# Nanobody substitutions against a LuxR-related regulator

The target was a LuxR C-terminal-related transcriptional regulator from Streptomyces.

Target sequence: MPARPGPAASHPTPAQVKIVGKLAQGLSTSKAAAELGLSEGTVANQMSHGNRRAGVRHRHALVHACYVTEQLPRPEPTASPPGGIDDTETKILWSLALDGTYAEIAQHCGLPHDAMKKRIRALRARWGAEHDPHLIALGWMFGVLDGSYGTGGDQVA

Starting nanobody, numbered sequentially along the chain: DVQLVESGGGVVQPGGSLRLSCVASGYTSSIYAIGWYRQAPGKEREKVAHIVGGSLTNYADSAKGRFTISRDESKNTVYLQMNSLRPEDTAAYYCRAVRRGTRAEYWGQGTLVTVSS

Predicted starting complex, target first:
């Protein structure tokens, strides 16, 4: 028999994917809860459980993982990102999608932690992202993120 | 660094089965996604199957229904069970890992699978 649910435990439930989809649309936790007939506490708990089941640490990485594995329909890229995106912001966005902590992202980008956070806030404002899960969805909508895992951007010793 | 070593390739008749293994070593807790690609002679490398975020699986259309990817975290090993093999599955099979939080990727050296009568 396979070990206790390790390999099979692991997909977010359909209910959790529905919540991920609402966040990817830019809905707040409270609006997602209202549309799904859930309390905000239930939404938070379900997102925590969905993260654990998927083996990611962040809701925005759960959005990315759901697109990559097609548990959510992938957005069709239809527009260029408003105001463009530079190389540093591209690194930050990919690092968020790949479940990096802010400390790991700051180190990867060679930025002080506060400067990195300022760049994320500026990117969110420029793209109209309500929160980081929505920012990831917009990254897919604008063709910056995709299912390639961002090949070739970084080297490790 | 993460190092990946594949094994389990070989020669098999059509309709046969093989199980490939990819043993990861080094800083394996940093792996965000890990999976299998293949490259037949004269063809471009193509995705076969992968695990994202530790547990989410996805398969290329050519693999669905015949191949199963699985992971044993206690052994830092990812498996590709290949059933109902066809001559067009003949390729070098490579393990690929993507590091959490960066776009850094690691590749194994590959293991050869030959399906011929």
């Amino acid at each position: 028999m396979p070990a206790r649910p390790g390999p099979a435990a692991s997909h977010p439930t359909p209910a959790q994917v529905k919540i991920v989809g609402k966040l990817a649309q830019g809905l707040s936790t409270s609006k997602a809860a209202a549309e799904l007939g859930l309390s905000e506490g239930t939404v938070a708990n379900q997102m925590s459980h969905g993260n654990r089941r998927a083996g990611v640490r962040h809701r925005h990485a759960l959005v990315h993982a759901c697109y990559v594995t097609e548990q959510l329909p992938r957005p069709e890229p239809t527009a260029s990102p408003p105001g463009g995106i530079d190389d540093t912001e591209t690194k930050i966005l990919w690092s968020l999608a790949l479940d990096g902590t802010y400390a790991e992202i700051a180190q990867h980008c060679g930025l002080p932690h506060d400067a990195m956070k300022k760049r994320i806030r500026a990117l969110r404002a420029r793209w109209g992202a309500e929160h980081d899960p929505h920012l990831i969805a917009l990254g897919w909508m604008f063709g910056v993120l995709d299912g390639s895992y961002g090949t070739g951007g970084d080297q490790v010793a | 660094d993460v190092q990946l070593v594949e094994s389990g390739g070989g020669v098999v008749q059509p309709g046969g089965s093989l199980r490939l293994s990819c043993v990861a070593s080094g800083y394996t807790s940093s792996i965000y996604a890990i999976g299998w690609y293949r490259q037949a002679p004269g063809k471009e490398r193509e995705k076969v199957a992968h695990i994202v975020g530790g547990s989410l699986t996805n398969y290329a259309d050519s693999a669905k229904g015949r191949f199963t990817i699985s992971r044993d975290e206690s052994k830092n090993t990812v498996y590709l069970q290949m059933n109902s093999l066809r001559p067009e599955d003949t390729a070098a099979y490579y393990c690929r890992a993507v590091r959490r939080g960066t776009r850094a990727e690691y590749w194994g050296q590959g293991t050869l699978v030959t399906v011929s009568s």

All structures and binding effects described here were computed, and none was measured.

## CDR2 and its CDR1 neighbors

The first trial put alanine in place of the binder's Leu56, and predicted binding deteriorated. This CDR2 leucine had rested against the target's His11, Pro12, Ala54, Ala65 and Thr69, whereas alanine only grazed Ser10, His11 and Thr69. A methyl group was probably too small to cover this largely nonpolar patch.

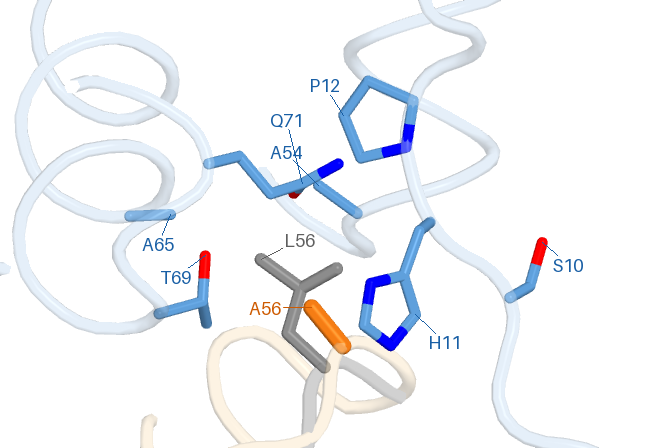
Alanine in place of Leu56 near the target's His11, Pro12, Ala54, Ala65 and Thr69, with the old side chain gray, the new one orange and target residues blue. Only one of the repeated predictions is pictured each time, with dashes for its possible hydrogen bonds; only those that persist from model to model count as bonds in the text.

With leucine in place of Ala33 in CDR1, modelled binding was reduced. Both side chains met the target's Tyr149, so the added bulk found no new partner. Meanwhile, the binder's Val52 lost touch with that tyrosine and its Val98 with the target's Leu98, suggesting that leucine disturbed its neighbors in this setting.

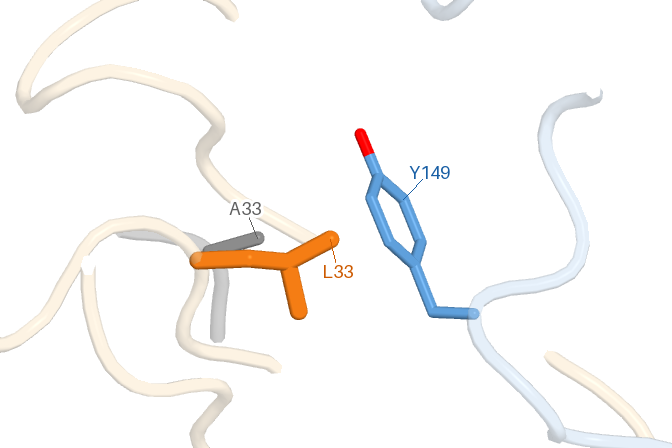
Leucine in place of Ala33, beside the target's Tyr149.

Next came three CDR2 substitutions: alanine in place of Gly53, glycine in place of Ser55 and arginine in place of Asn58. The predicted call was reduced binding. Arg58 formed a salt bridge with the target's Glu70, but also approached its positively charged Arg74. Positions 53 and 55 gave up their hydrogen bonds to the backbone of the target's Gly55 and Arg53, respectively. Those losses may have outweighed the new charge pair.

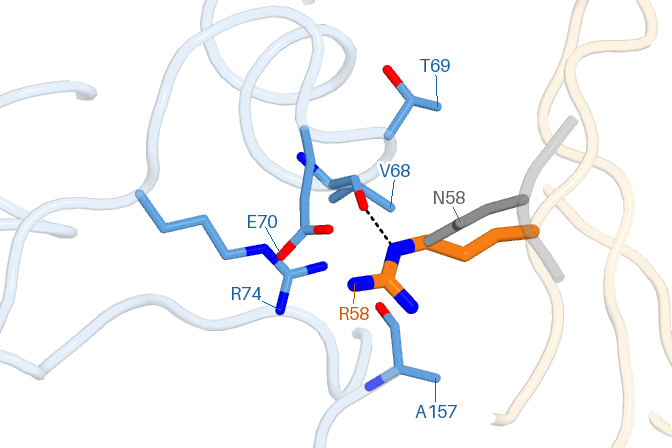
Arginine in place of Asn58, with the target's Val68, Thr69, Glu70 and Arg74.

The variant with phenylalanine in place of Tyr32 was predicted to bind more strongly than the best design so far, which was still the starting nanobody. The CDR1 ring kept its contacts with the target's Leu98, Asp99 and Tyr149, and the binder's Gly54 gained a backbone hydrogen bond with the target's Ala54. One plausible reading is that the tyrosine hydroxyl was costly to bury here. Phe32 was carried forward.

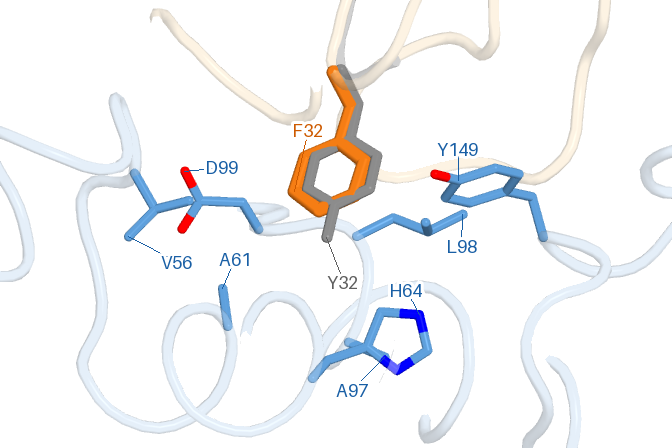
Phenylalanine in place of Tyr32, among the target's Val56, His64, Leu98, Asp99 and Tyr149.

## CDR3 and the surface around the target's Leu98

Serine in place of Asn58, isoleucine in place of Val98 and asparagine in place of Gly101 were evaluated together, and the computed effect on binding was favorable. Asn101, in CDR3, kept glycine's backbone hydrogen bonds to the target's Ser95 and Leu98, while its amide added bonds to Ser95 and the backbone of Glu104. Ser58 stayed against the target's Thr69 but lost the bond to Val68, and Ile98 touched only Tyr149. The amide was an appealing explanation, though this trial could not separate the substitutions. All three were kept.

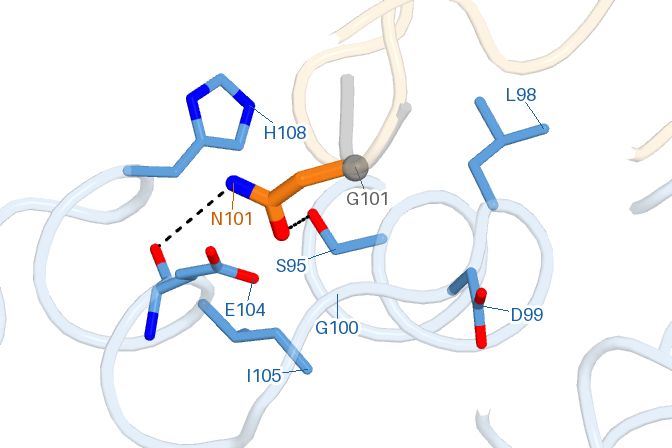
Asparagine in place of Gly101, with the target's Ser95, Leu98, Gly100 and Glu104.

Judged against the best design so far, asparagine in place of Ser55, histidine in place of Arg100 and tyrosine in place of Asn101 gave much weaker predicted binding. Arg100 had hydrogen-bonded to the backbone of the target's Asp99 and formed a salt bridge with Glu104, and the shorter histidine did neither. Tyr101 reached the target's His108 but lacked the amide's hydrogen bonds. Asn55 preserved the bond to the target's Arg53, so the CDR3 changes seemed the likelier cause.

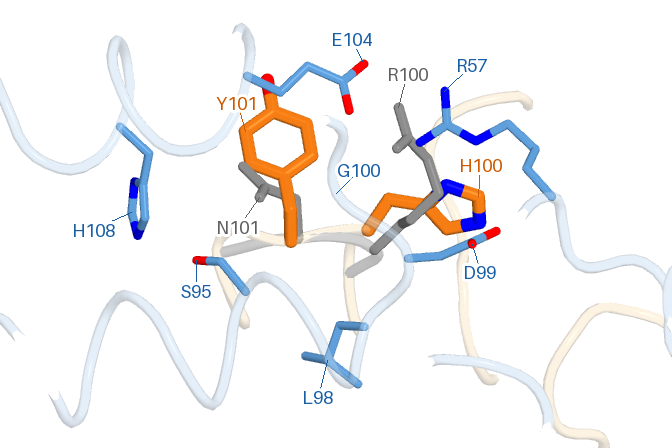
Tyrosine in place of Asn101 and histidine in place of Arg100, near the target's Ser95, Asp99, Glu104 and His108.

Modelled binding deteriorated with lysine in place of Arg103. Both positively charged CDR3 side chains lay against the target's Trp94, Leu98 and Tyr149, so the contacts did not explain the decline.

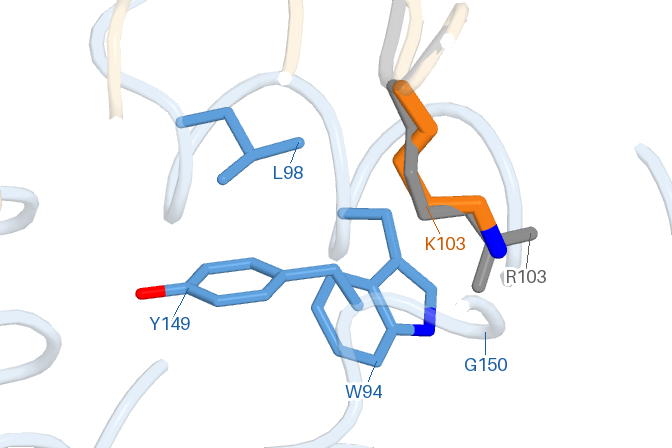
Lysine in place of Arg103, beside the target's Trp94, Leu98 and Tyr149.

Following a trial with leucine in place of Ala33, lysine in place of Arg103, lysine in place of Ala104 and threonine in place of Glu105, predicted binding was enhanced. Leu33 and Lys103 kept their predecessors' partners, Lys104 made no lasting contact, and Thr105 merely brushed the target's Tyr149.

Leu33 and Lys103 had each fared worse alone, so the gain presumably involved positions 104 and 105 or an interplay within the set. The added positive charge might have suited nearby acidic groups on the target, but no contact showed this. All four substitutions were carried forward.

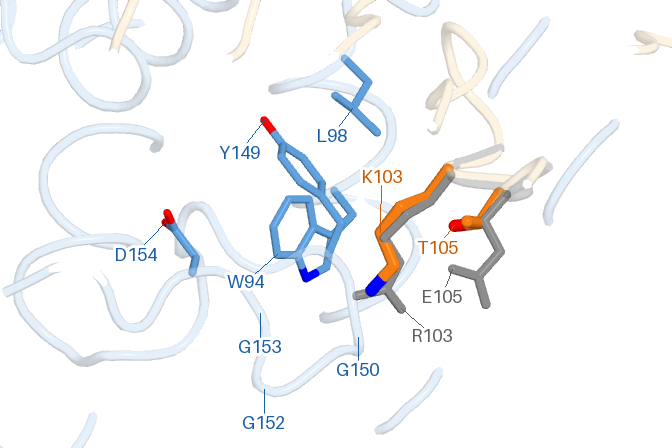
Lysine in place of Arg103 and threonine in place of Glu105, with the target's Trp94, Leu98, Tyr149 and Asp154.

The next trial combined histidine in place of Thr57, asparagine in place of Arg100, tyrosine in place of Asn101 and valine in place of Lys103. The prediction called for a large drop in binding. His57 still hydrogen-bonded to the target's His11, using its backbone. In CDR3, however, the salt bridge to the target's Glu104 and the amide bond to Ser95 disappeared, and Val103 fell short of Tyr149. The binder shifted, and its Arg96 lost hydrogen bonds to the backbone of the target's Ser148 and Tyr149. The loop appeared to have lost several anchors at once.

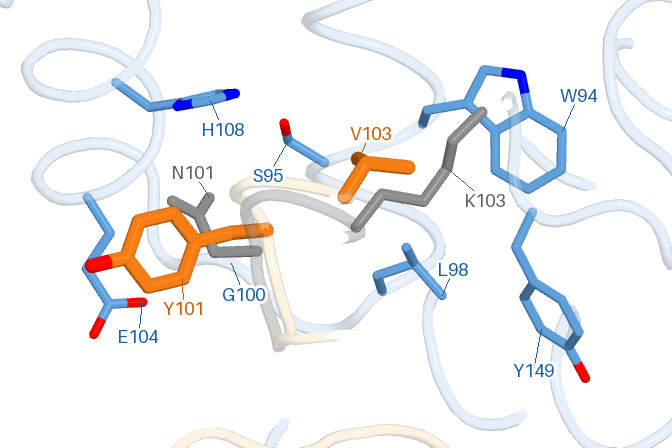
Tyrosine in place of Asn101 and valine in place of Lys103, with the target's Trp94, Ser95, Leu98, Glu104 and Tyr149.

## The surfaces near the target's His64 and Tyr149

A variant with tyrosine in place of Phe32, isoleucine in place of Val52 and glutamate in place of Thr105 was expected to bind far more weakly than the best design so far. Phe32 had by now settled against the target's Val56, His64 and Leu98, while tyrosine met Leu98 and Tyr149. Ile52 traded the target's Thr69 for Ala65 and Val68, and Glu105 found no stable partner. The result fitted a preference for phenylalanine at 32, although the other substitutions could have contributed.

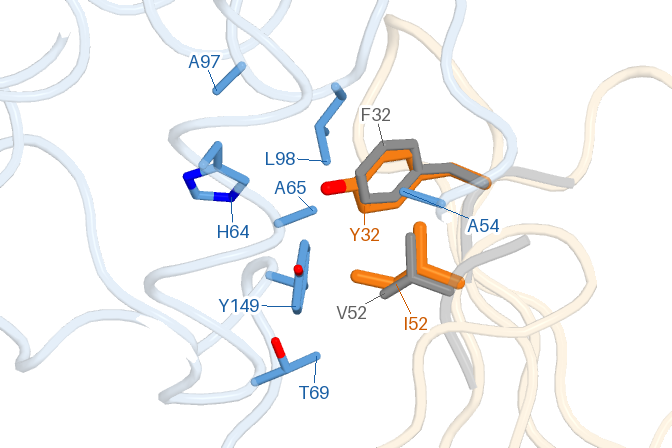
Tyrosine in place of Phe32 and isoleucine in place of Val52, near the target's His64, Ala65, Thr69, Leu98 and Tyr149.

Aspartate in place of Ser55, threonine in place of Arg96 and phenylalanine in place of Ile98 were assessed together, and the predicted effect was strongly unfavorable. The variant could not be placed reliably on the target, leaving its contacts unknown. Ser55 had hydrogen-bonded to the target's Ser10 and Arg53, Arg96 had bonded to the backbone of Ser148 and Tyr149, and Ile98 had leaned on Tyr149. Threonine probably lacked arginine's reach, and aspartate is a poor partner for a backbone carbonyl.

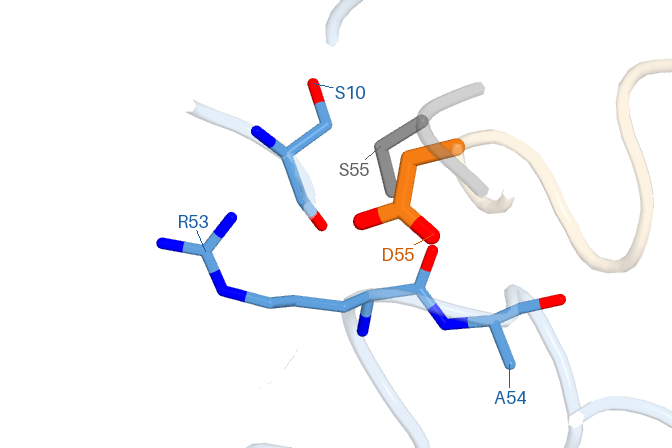
Aspartate in place of Ser55, overlaid on the earlier design's pose beside the target's Ser10, Arg53 and Ala54.

## The tip of CDR3

Compared with the best design so far, glycine in place of Asn101 conferred diminished binding in the model. The backbone bonds to the target's Ser95 and Leu98 survived, but the side-chain bond to Ser95 and the contacts with Gly100 and Glu104 did not. The binder's Lys103 also slipped off the target's Leu98. This single reversal isolated asparagine's benefit, which likely came from its amide.

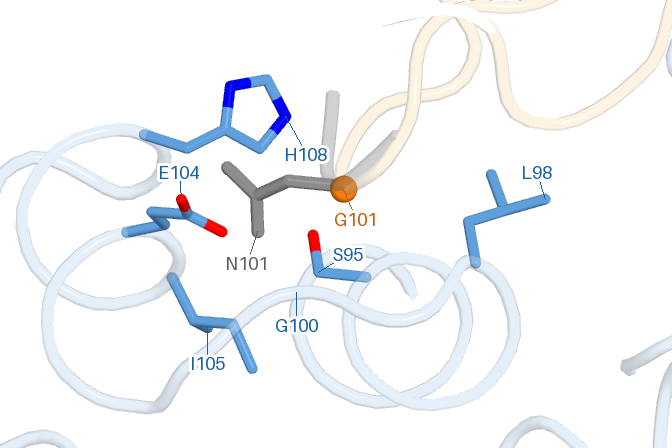
Glycine in place of Asn101, with the target's Ser95, Leu98, Gly100 and Glu104.

Predicted binding deteriorated sharply with histidine in place of Tyr59, glycine in place of Arg100, alanine in place of Asn101 and serine in place of Thr102. Position 59 had no persistent target contact either way, and Ser102 still touched the target's His108. Gly100 lost arginine's links to the target's Asp99 and Glu104, while Ala101 kept only its backbone bonds. Stripping the polar side chains from 100 and 101 was the most plausible cause.

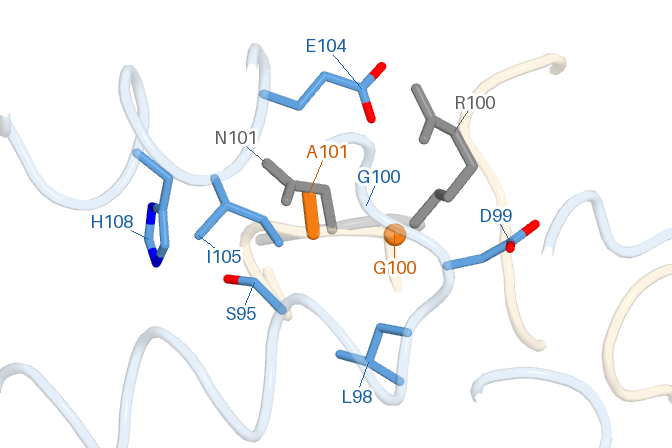
Alanine in place of Asn101 and glycine in place of Arg100, near the target's Ser95, Leu98, Asp99 and Glu104.

## CDR2 and the flanks of CDR3

With asparagine in place of Gly53, computed binding was reduced. Glycine had only skimmed the target's Ala54, while asparagine hydrogen-bonded to that residue's backbone and touched the target's Gly55. The added contacts did not account for the result. This turn may need glycine's backbone freedom, which would also fit the earlier variant containing Ala53.

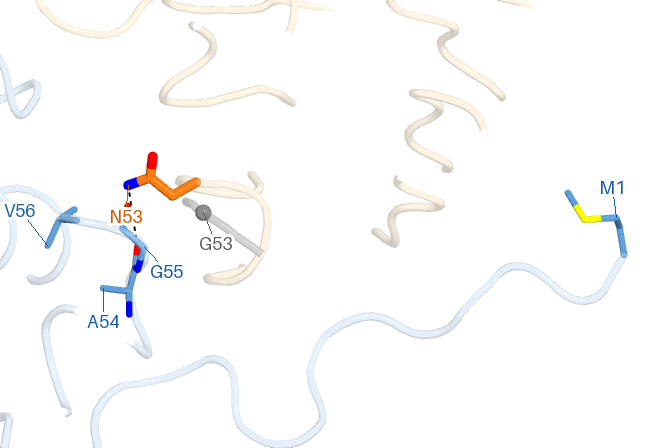
Asparagine in place of Gly53, beside the target's Ala54, Gly55 and Val56.

Another trial brought together threonine in place of Leu56, threonine in place of Ser58 and tyrosine in place of Ile98. The predicted call was much weaker binding, and no dependable binding arrangement emerged. Leu56 had covered the target's Pro12, Ala54 and Thr69, with Ser58 also against Thr69. As with alanine, a shorter residue at 56 may have left that patch exposed. A ring at 98 might also have crowded the target's Tyr149.

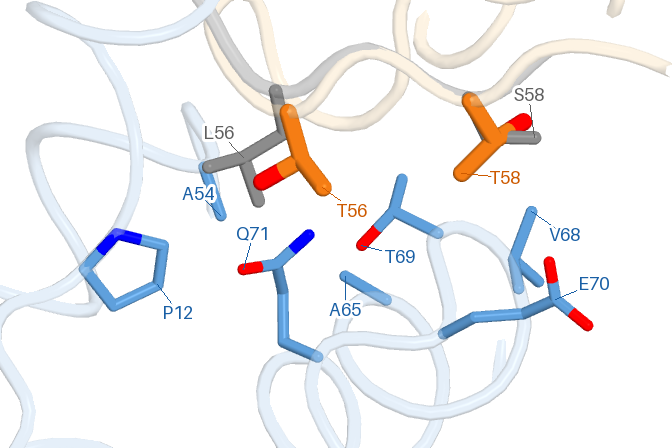
Threonine in place of both Leu56 and Ser58, overlaid on the earlier design's pose near the target's Pro12, Ala54 and Thr69.

The variant with tyrosine in place of Phe32, valine in place of Ile98, glycine in place of Asn101 and alanine in place of Lys104 had far weaker predicted binding than the best design so far. The binder shifted, Tyr32 left the target's Val56 and His64, and Gly101 lacked the amide bond to Ser95. Val98 still met the target's Tyr149 and position 104 remained out of contact, but the binder's Lys103 lost both Leu98 and Tyr149. The substitutions at 32 and 101 had each been the poorer choice in single comparisons, and their costs may have added up.

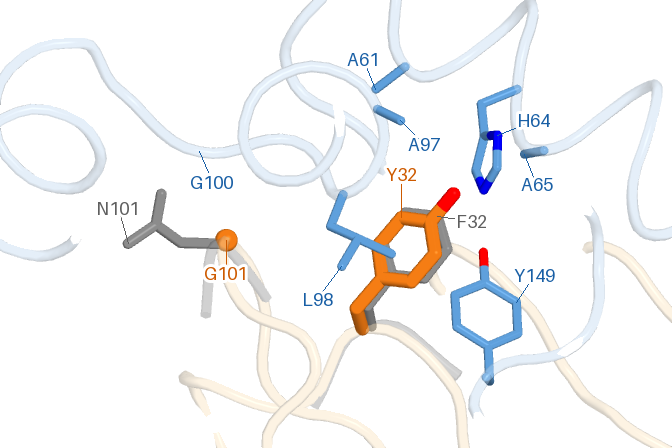
Tyrosine in place of Phe32 and glycine in place of Asn101, with the target's His64, Leu98, Gly100 and Tyr149.

## The complex as a whole

The best design overall came from the eighth trial and differed from the start by Phe32, Leu33, Ser58, Ile98, Asn101, Lys103, Lys104 and Thr105. It was predicted to bind far better than the starting nanobody, with a confidently modelled interface.

Final sequence: DVQLVESGGGVVQPGGSLRLSCVASGYTSSIFLIGWYRQAPGKEREKVAHIVGGSLTSYADSAKGRFTISRDESKNTVYLQMNSLRPEDTAAYYCRAIRRNTKKTYWGQGTLVTVSS

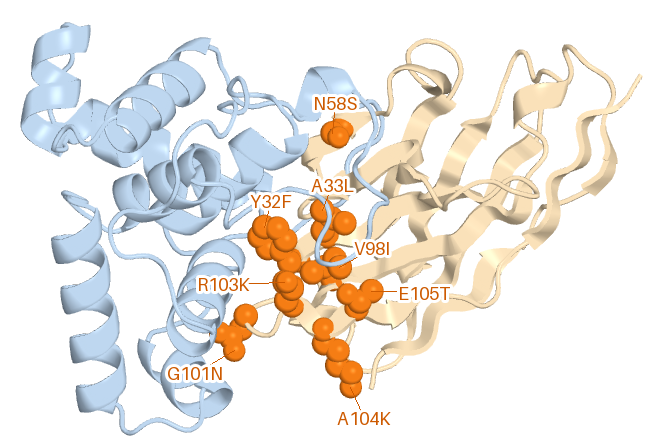
The final complex, with the target pale blue, the binder pale orange and side chains that differ from the start as orange spheres.

The predictions favored nonpolar side chains at two sites: phenylalanine at binder position 32, against the target's Val56, His64 and Leu98, and leucine at 56, over its Pro12, Ala54 and Thr69. They also favored asparagine at 101, hydrogen-bonded to the target's Ser95, and glycine at 53. Single substitutions supported each of these choices.

Grouped substitutions pointed, less firmly, to keeping serine at 55 for the target's Ser10 and Arg53, arginine at 96 for its Ser148 and Tyr149 backbone, and arginine at 100 for its Asp99 and Glu104. They also suggested an aliphatic residue at 98 and a long side chain at 103 to span the target's Trp94, Leu98 and Tyr149. Leu33 and Lys103 were favored only in the company of Lys104 and Thr105.

The predictions argued against shrinking position 56, restoring the hydroxyl at 32 or adding a side chain at 53. The same went, more tentatively, for an aromatic ring at 98 and for replacing Arg100 and Asn101 together.